The starting design is an 89-residue minibinder that lays its fourth and sixth helices against thioredoxin from Entomospira.

Target sequence: MVKHLTKETFQAAIDEDKLTMVDFWAEWCGPCRMLGPVLDDIAKTMSDKVSVCKVNTDLEQELAMRYNISSIPCVIYFRKGEALRASLGFKPKENFVKEIDELLGK

Starting design: GNYENLSPEEIKELFKEYFKKGEAEKLKELLRDEPRVKREFLKMMGITEEQYEKYMAPYLPEVMKAYGVELFENPKIRKELRETIRDLQ

Structure prediction before any mutation:
Amino acid sequence: MVKHLTKETFQAAIDEDKLTMVDFWAEWCGPCRMLGPVLDDIAKTMSDKVSVCKVNTDLEQELAMRYNISSIPCVIYFRKGEALRASLGFKPKENFVKEIDELLGK
Amino acid sequence: GNYENLSPEEIKELFKEYFKKGEAEKLKELLRDEPRVKREFLKMMGITEEQYEKYMAPYLPEVMKAYGVELFENPKIRKELRETIRDLQ
Repeated sequence: MVKHLTKETFQAAIDEDKLTMVDFWAEWCGPCRMLGPVLDDIAKTMSDKVSVCKVNTDLEQELAMRYNISSIPCVIYFRKGEALRASLGFKPKENFVKEIDELLGK
Repeated sequence: GNYENLSPEEIKELFKEYFKKGEAEKLKELLRDEPRVKREFLKMMGITEEQYEKYMAPYLPEVMKAYGVELFENPKIRKELRETIRDLQ
């Protein structure tokens, strides 16, 4: 299940031991909307490996500024409060699976 | 089949119906089986056959959901999609 984060819930989500991927997106962004189903599938099929979250950059401008989000979609991976990697632009599921496995040491 | 006598505008309306219903696999089958219809689709999208096969067809469900029928009415949206396809290359 994909969690939608706000300024108030963001820190708790990224502080977890479990790898968390956060999609920074906006409604006006076509490629962001293409990415939605891909992330839904990852959240459904890889829930044992990764938590999937989204941040709406129009609603959470402070978070977007904090992480220097300059183009969307932008997926940032977090673990124990640290940003580990960013993945820019629309990508198919296979690219994210590879990144997730790499970050988990596979 | 029935597609031989359709005008480009009628073919566009056919594409819009597939997009409205989200019937990605049926559209892929139509484009595979009907070369003239495929040429019209590629012309409307402004992409090559290689770009379609490698970078659009596998993501057609996502494209349909993201853009819907507006893809056929809005040149800015088509340009955005073409740029996304180029970035996948």

On the binder's fourth helix, Glu62, Val63, Ala66 and Tyr67 cover a helical stretch of the target that includes Gly30, Arg33, Met34 and Pro37, while Tyr59 reaches a target loop at Phe90 and Pro92. On the sixth helix, Glu80 meets target Gly30 and Pro31, and Thr84 and Leu88 meet Phe90. All structures and binding effects here are computed predictions, not measurements. Each candidate makes substitutions in the binder, working from the best design so far.

Ala66 touches target Arg33 and Met34, with a backbone hydrogen bond to Arg33, and Tyr67 touches target Gly30 and Met34. Would Ala66Glu with Tyr67Arg be expected to mature affinity? No, predicted affinity erodes sharply. No reliable bound arrangement emerges, perhaps because two long, charged side chains suit the nonpolar Met34 poorly.

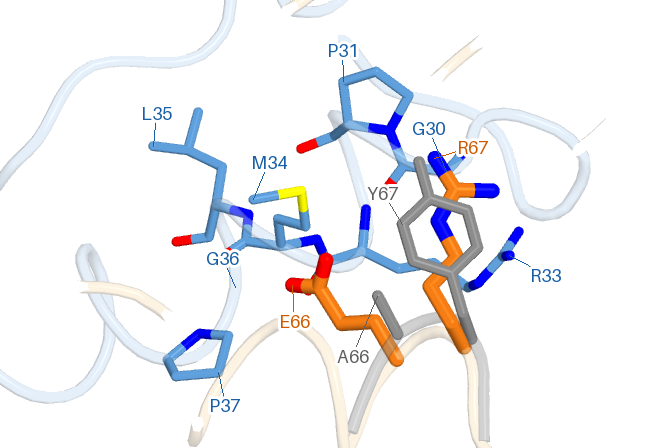
Ala66Glu and Tyr67Arg are overlaid on the earlier complex near target Gly30, Arg33 and Met34, with old side chains gray, new ones orange and target residues blue. Throughout, dashed lines are the polar contacts of just the one model drawn; the text follows the consensus of the predictions, so the two can differ.

Val63 rests on target Met34, which Leu81 only grazes. Is Val63Ala with Leu81His affinity-enhancing, affinity-reducing or neutral? It is predicted to be affinity-reducing. The binder's placement becomes uncertain; less cover for Met34 or a polar ring beside it could be responsible.

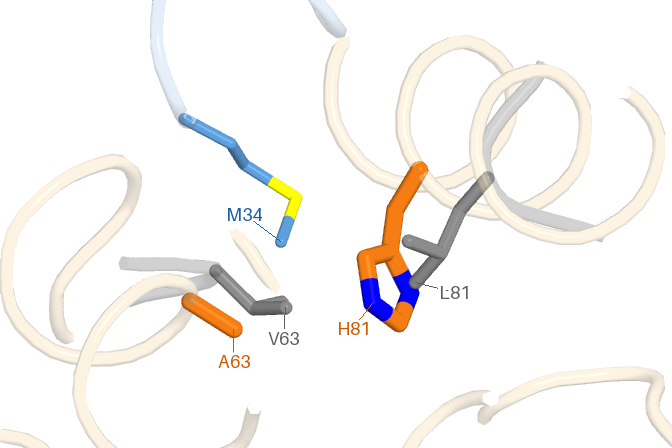
Val63Ala and Leu81His are shown with target Met34.

Glu62 lies against target Met34 and Pro37. Is Glu62Pro worth making? Probably not; binding is predicted to fall. No clear docking is found. Proline lacks a backbone amide hydrogen and probably disturbs the fourth helix.

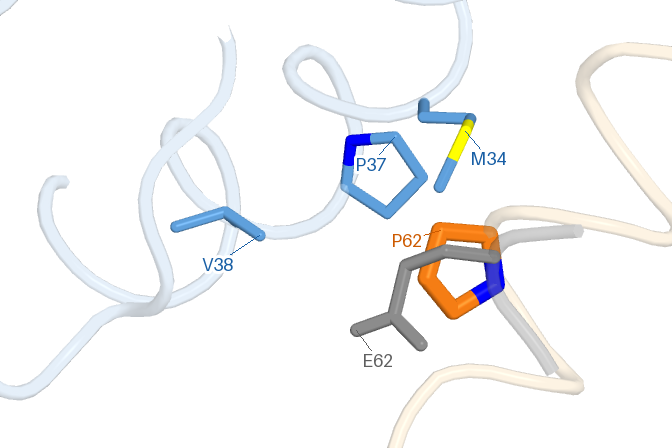
Glu62Pro is shown with target Met34, Pro37 and Val38.

Tyr59 touches target Phe90 and Pro92, while Ile77 has no lasting target contact. Does Tyr59Leu with Ile77Thr cost anything in binding? No, it gains predicted binding, and both substitutions carry forward. Leu59 touches Met34 and Phe90, and Thr77 stays off the interface. Leucine may fit better between those hydrophobic residues, though neither substitution is tested alone.

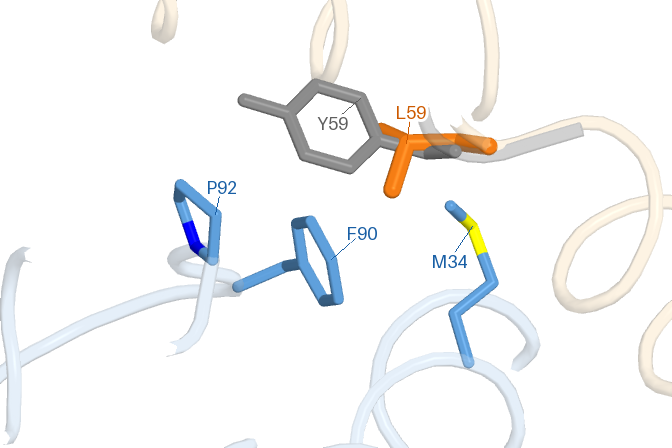
Tyr59Leu is shown with target Met34, Phe90 and Pro92.

Ala66 sits against target Arg33 and Met34, and Leu81 now rests on Met34. Is the candidate with Ala66Glu and Leu81Phe a stronger binder? No, it is predicted to be much weaker. It has no dependable placement, possibly because the larger side chains crowd Met34.

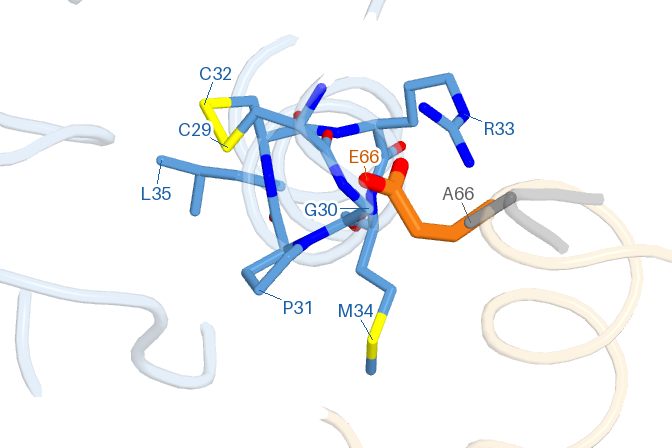
Ala66Glu is overlaid on the earlier complex near target Gly30, Arg33 and Met34.

Leu88 leans on target Phe90. Does Leu88Phe weaken or strengthen the association? It greatly weakens the predicted association, and the complex becomes uncertain. Aromatic rings can pair well, but a rigid ring may not fit here.

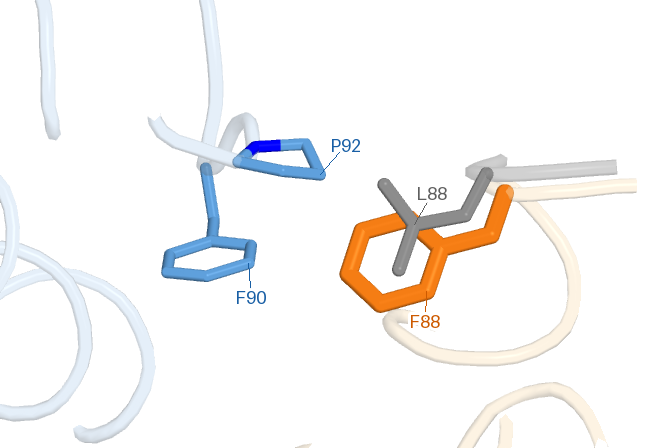
Leu88Phe is shown with target Phe90 and Pro92.

Ala66 meets target Arg33 and Met34, and Thr84 meets target Phe90. Would Ala66Gln with Thr84Ile count as affinity-maturing? No, computed affinity drops steeply, with no convincing docking. Glutamine is uncharged, so size may matter at position 66, although isoleucine could also contribute.

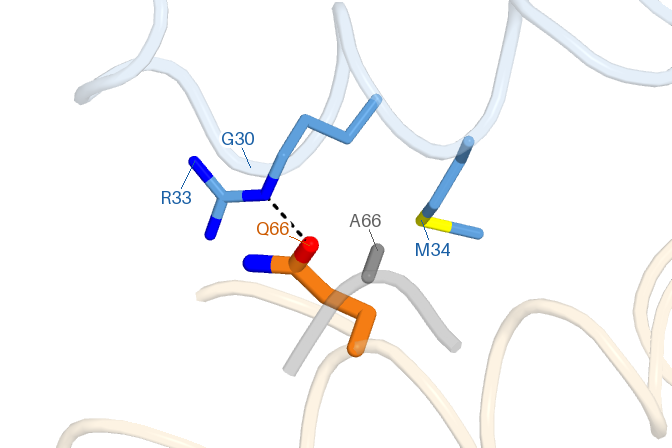
Ala66Gln is shown with target Gly30, Arg33 and Met34.

Leu81 contacts target Met34. Does Leu81Met class as affinity-enhancing, affinity-reducing or neutral? It is strongly affinity-reducing in the prediction, leaving no trustworthy interface. Hydrophobicity alone seems insufficient, and the longer side chain may lack room.

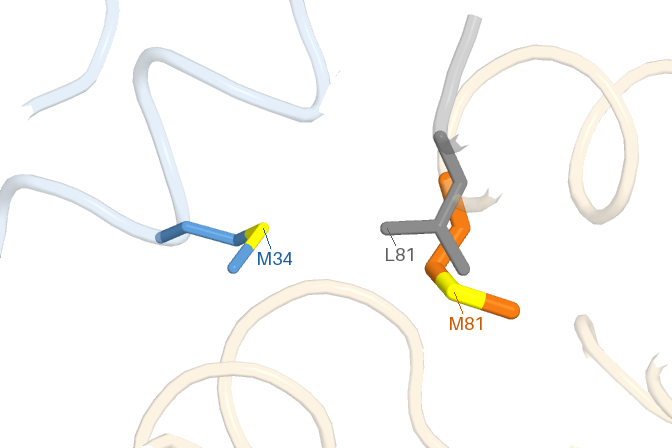
Leu81Met is shown with target Met34.

Glu80 hydrogen-bonds to the backbone of target Gly30 and touches Pro31, while Leu88 touches target Phe90. Is Glu80Tyr with Leu88Glu worthwhile? Probably not; binding is predicted to fall a long way. The binder finds no settled position. Losing the hydrogen bond or putting a charge beside Phe90 might explain it.

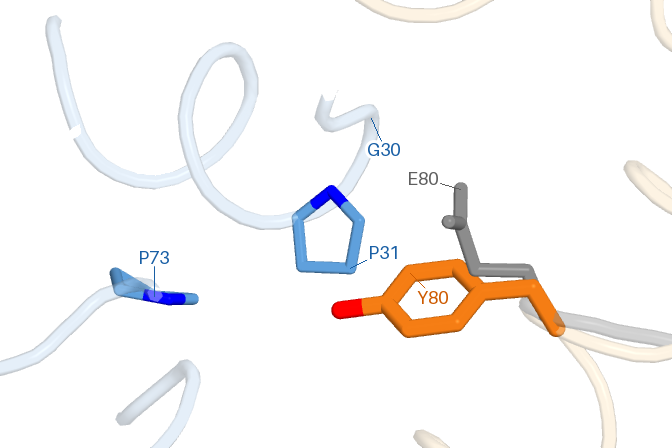
Glu80Tyr is overlaid on the earlier complex near target Gly30, Pro31 and Pro73.

Glu62 touches target Met34 and Pro37, and Thr84 touches target Phe90. Does Glu62Tyr with Thr84Val cost any binding? No, a large gain is predicted, and this becomes the best design so far. Both positions keep their partners, while Tyr62 adds target Val38 and Val84 adds target Pro31. Glu80 loses its hydrogen bond and Leu88 leaves Phe90. Broader nonpolar contact plausibly outweighs those losses, though the credit cannot be divided.

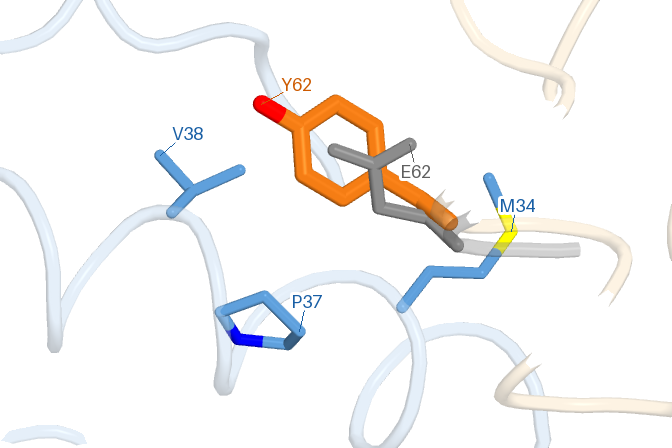
Glu62Tyr is shown with target Met34, Pro37 and Val38.

Leu59 contacts target Met34 and Phe90, and Glu80 contacts target Pro31. Does Leu59Asp with Glu80Asp make a stronger binder? No, a far weaker one is predicted. Asp59 lies near the like charge of target Glu94, and Asp80 touches target Gly30, which Tyr67 leaves. Tyr62 gains a hydrogen bond to target Asp41 and Lys65 reaches target Pro37, but repulsion and lost hydrophobic contact probably dominate.

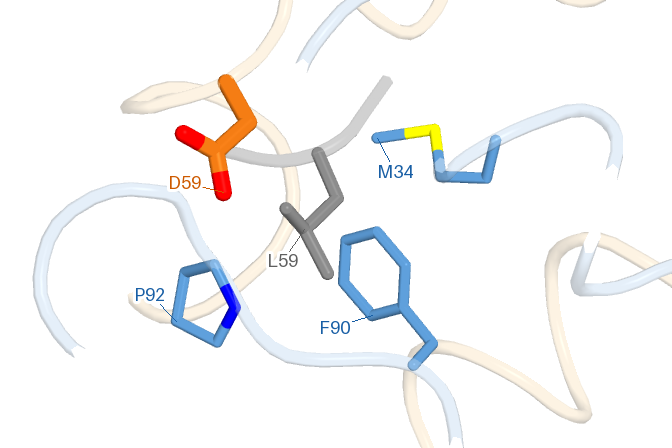
Leu59Asp is shown with target Met34, Phe90 and Pro92.

Leu59 and Leu81 both touch target Met34, and Leu59 also meets Phe90. Does Leu59Val with Leu81Phe weaken or strengthen the association? It severely weakens the modelled association, and no definite placement results. Valine may fall short of its partners, or phenylalanine may be too bulky.

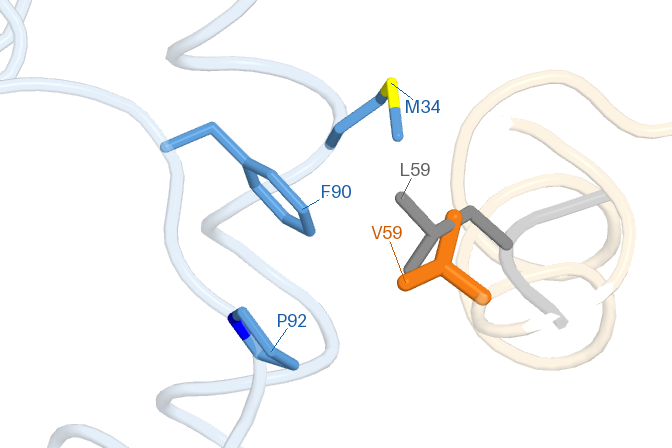
Leu59Val is shown with target Met34, Phe90 and Pro92.

Glu80 rests against target Pro31. Would Glu80Pro mature affinity? No, predicted affinity erodes heavily. The bound arrangement is unresolved, and proline likely distorts the sixth helix.

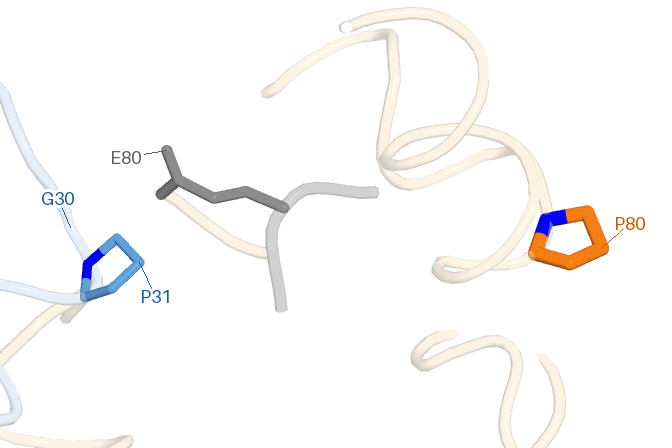
Glu80Pro is overlaid on the earlier complex near target Gly30 and Pro31.

Ala66 hydrogen-bonds to target Arg33 and touches Met34, while Glu80 touches target Pro31. Is Ala66Val with Glu80Asp affinity-enhancing, affinity-reducing or neutral? It is computed to be strongly affinity-reducing. Val66 adds target Pro37 but loses the backbone hydrogen bond. Asp80 meets target Gly30, Tyr67 trades Gly30 for Arg33, and binder Glu83 and Val84 reach Pro31 and Met34, respectively. Branched valine may push the helix out of place, though aspartate could share responsibility.

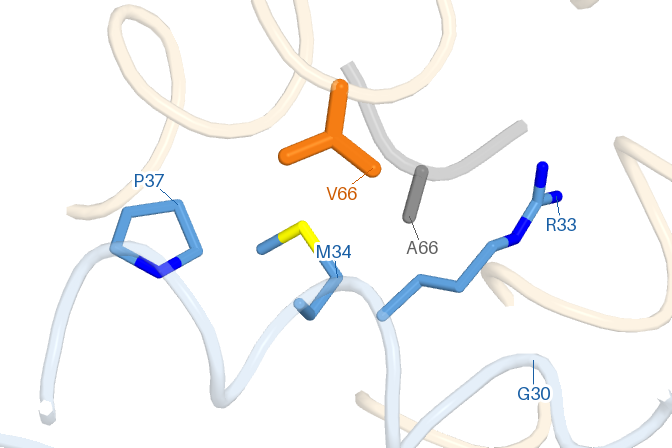
Ala66Val is shown with target Gly30, Arg33, Met34 and Pro37.

Tyr62 covers target Met34, Pro37 and Val38. Is Tyr62Phe worth making? Probably not; binding is predicted to decline. Phenylalanine touches the same residues, so the contacts do not explain the hydroxyl's apparent value.

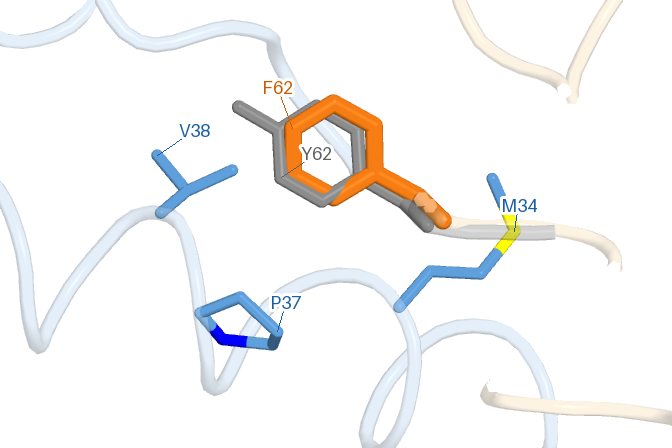
Tyr62Phe is shown with target Met34, Pro37 and Val38.

Val63 and Tyr67 both touch target Met34, and Tyr67 also meets Gly30. Does Val63Ile with Tyr67Trp cost anything? Yes, some predicted binding is lost. Those contacts persist and Trp67 adds target Pro31, so the cause is unclear; extra bulk may strain the fit.

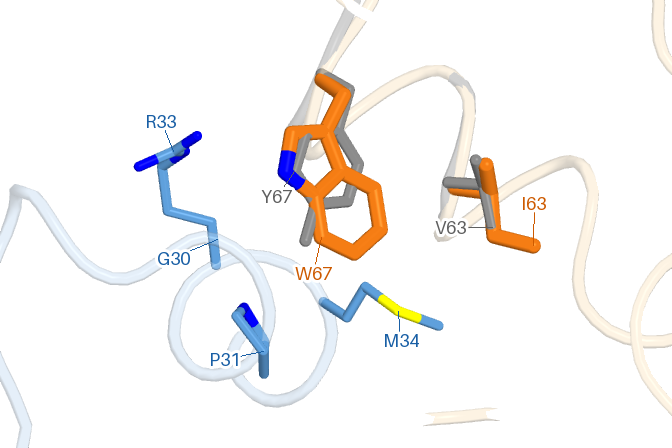
Tyr67Trp and Val63Ile are shown with target Gly30, Pro31, Arg33 and Met34.

Leu81 lies against target Met34. Is the Leu81Val candidate a stronger binder? Yes, it is predicted to be stronger, and the substitution is kept. Val81 makes no persistent target contact, Glu80 leaves target Pro31, and Lys65 reaches target Pro37. A shorter side chain may let the helices settle more comfortably.

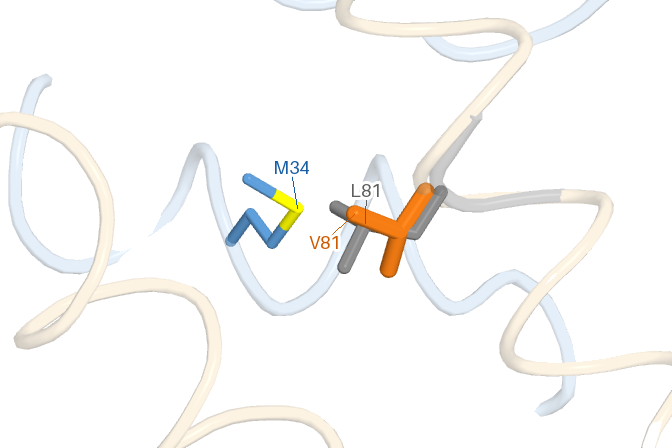
Leu81Val is shown with target Met34.

Leu59 now touches only target Phe90, and Tyr67 covers target Gly30 and Met34. Does Leu59Ile with Tyr67His weaken or strengthen the association? It is predicted to weaken it greatly. Ile59 keeps Phe90, but His67 loses Gly30, Tyr62 and Val63 leave Met34, and Ala66 loses its hydrogen bond. Tyr62 gains a hydrogen bond to target Asp41, Glu80 forms a salt bridge with target Arg33, and Leu88 regains Phe90. These apparently cannot replace the close fit around Met34.

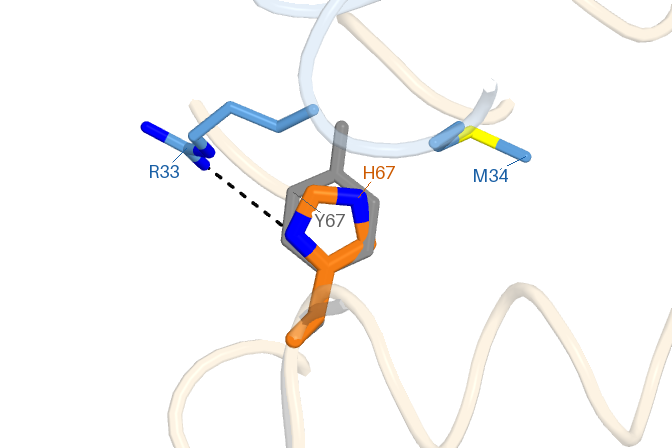
Tyr67His is shown near target Arg33 and Met34, with the old binder overlaid on the new complex.

Tyr62 spans target Met34, Pro37 and Val38, and Ala66 adjoins target Arg33 and Met34. Would Tyr62Ser with Ala66Gln be affinity-maturing? No, predicted affinity falls sharply, with no credible docking. Removing the ring, crowding position 66, or both could account for it.

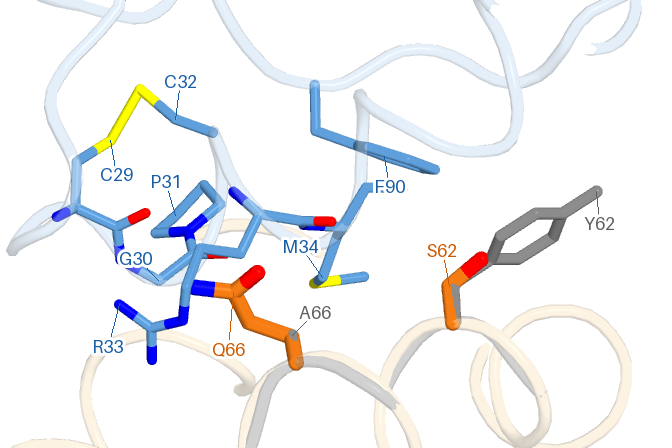
Ala66Gln and Tyr62Ser are overlaid on the earlier complex near target Gly30, Arg33, Met34 and Phe90.

The best design overall carries Tyr59Leu, Glu62Tyr, Ile77Thr, Leu81Val and Thr84Val. Its interface is modelled with confidence, and it is predicted to bind far better than the starting design.

Final design: GNYENLSPEEIKELFKEYFKKGEAEKLKELLRDEPRVKREFLKMMGITEEQYEKYMAPLLPYVMKAYGVELFENPKTRKEVREVIRDLQ

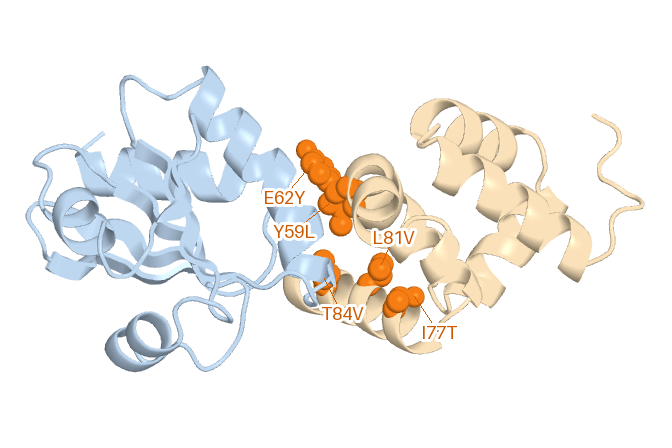
The final complex shows the target in pale blue and the binder in pale orange, with side chains that differ from the start as orange spheres.

The predictions favor a closely fitted, largely nonpolar interface around target Met34, carried mainly by the binder's fourth helix. Tyrosine at 62 covers Met34, Pro37 and Val38 and is preferred to phenylalanine. Val63 and Tyr67 also cover Met34, Lys65 touches Pro37, and a small alanine at 66 keeps a backbone hydrogen bond to target Arg33. Modest aliphatic side chains, Leu59 and Val84, suit target Phe90, with Val84 also reaching Pro31. Position 81 does best with a short valine, even without direct contact.

The predictions disfavor proline in either contacting helix, longer side chains at 81 and phenylalanine at 88. Paired substitutions also suggest avoiding anything larger than alanine at 66, replacements for Tyr67, and negative charge at 59 near target Glu94. Added contacts elsewhere are not expected to make up for a disturbed fit around Met34.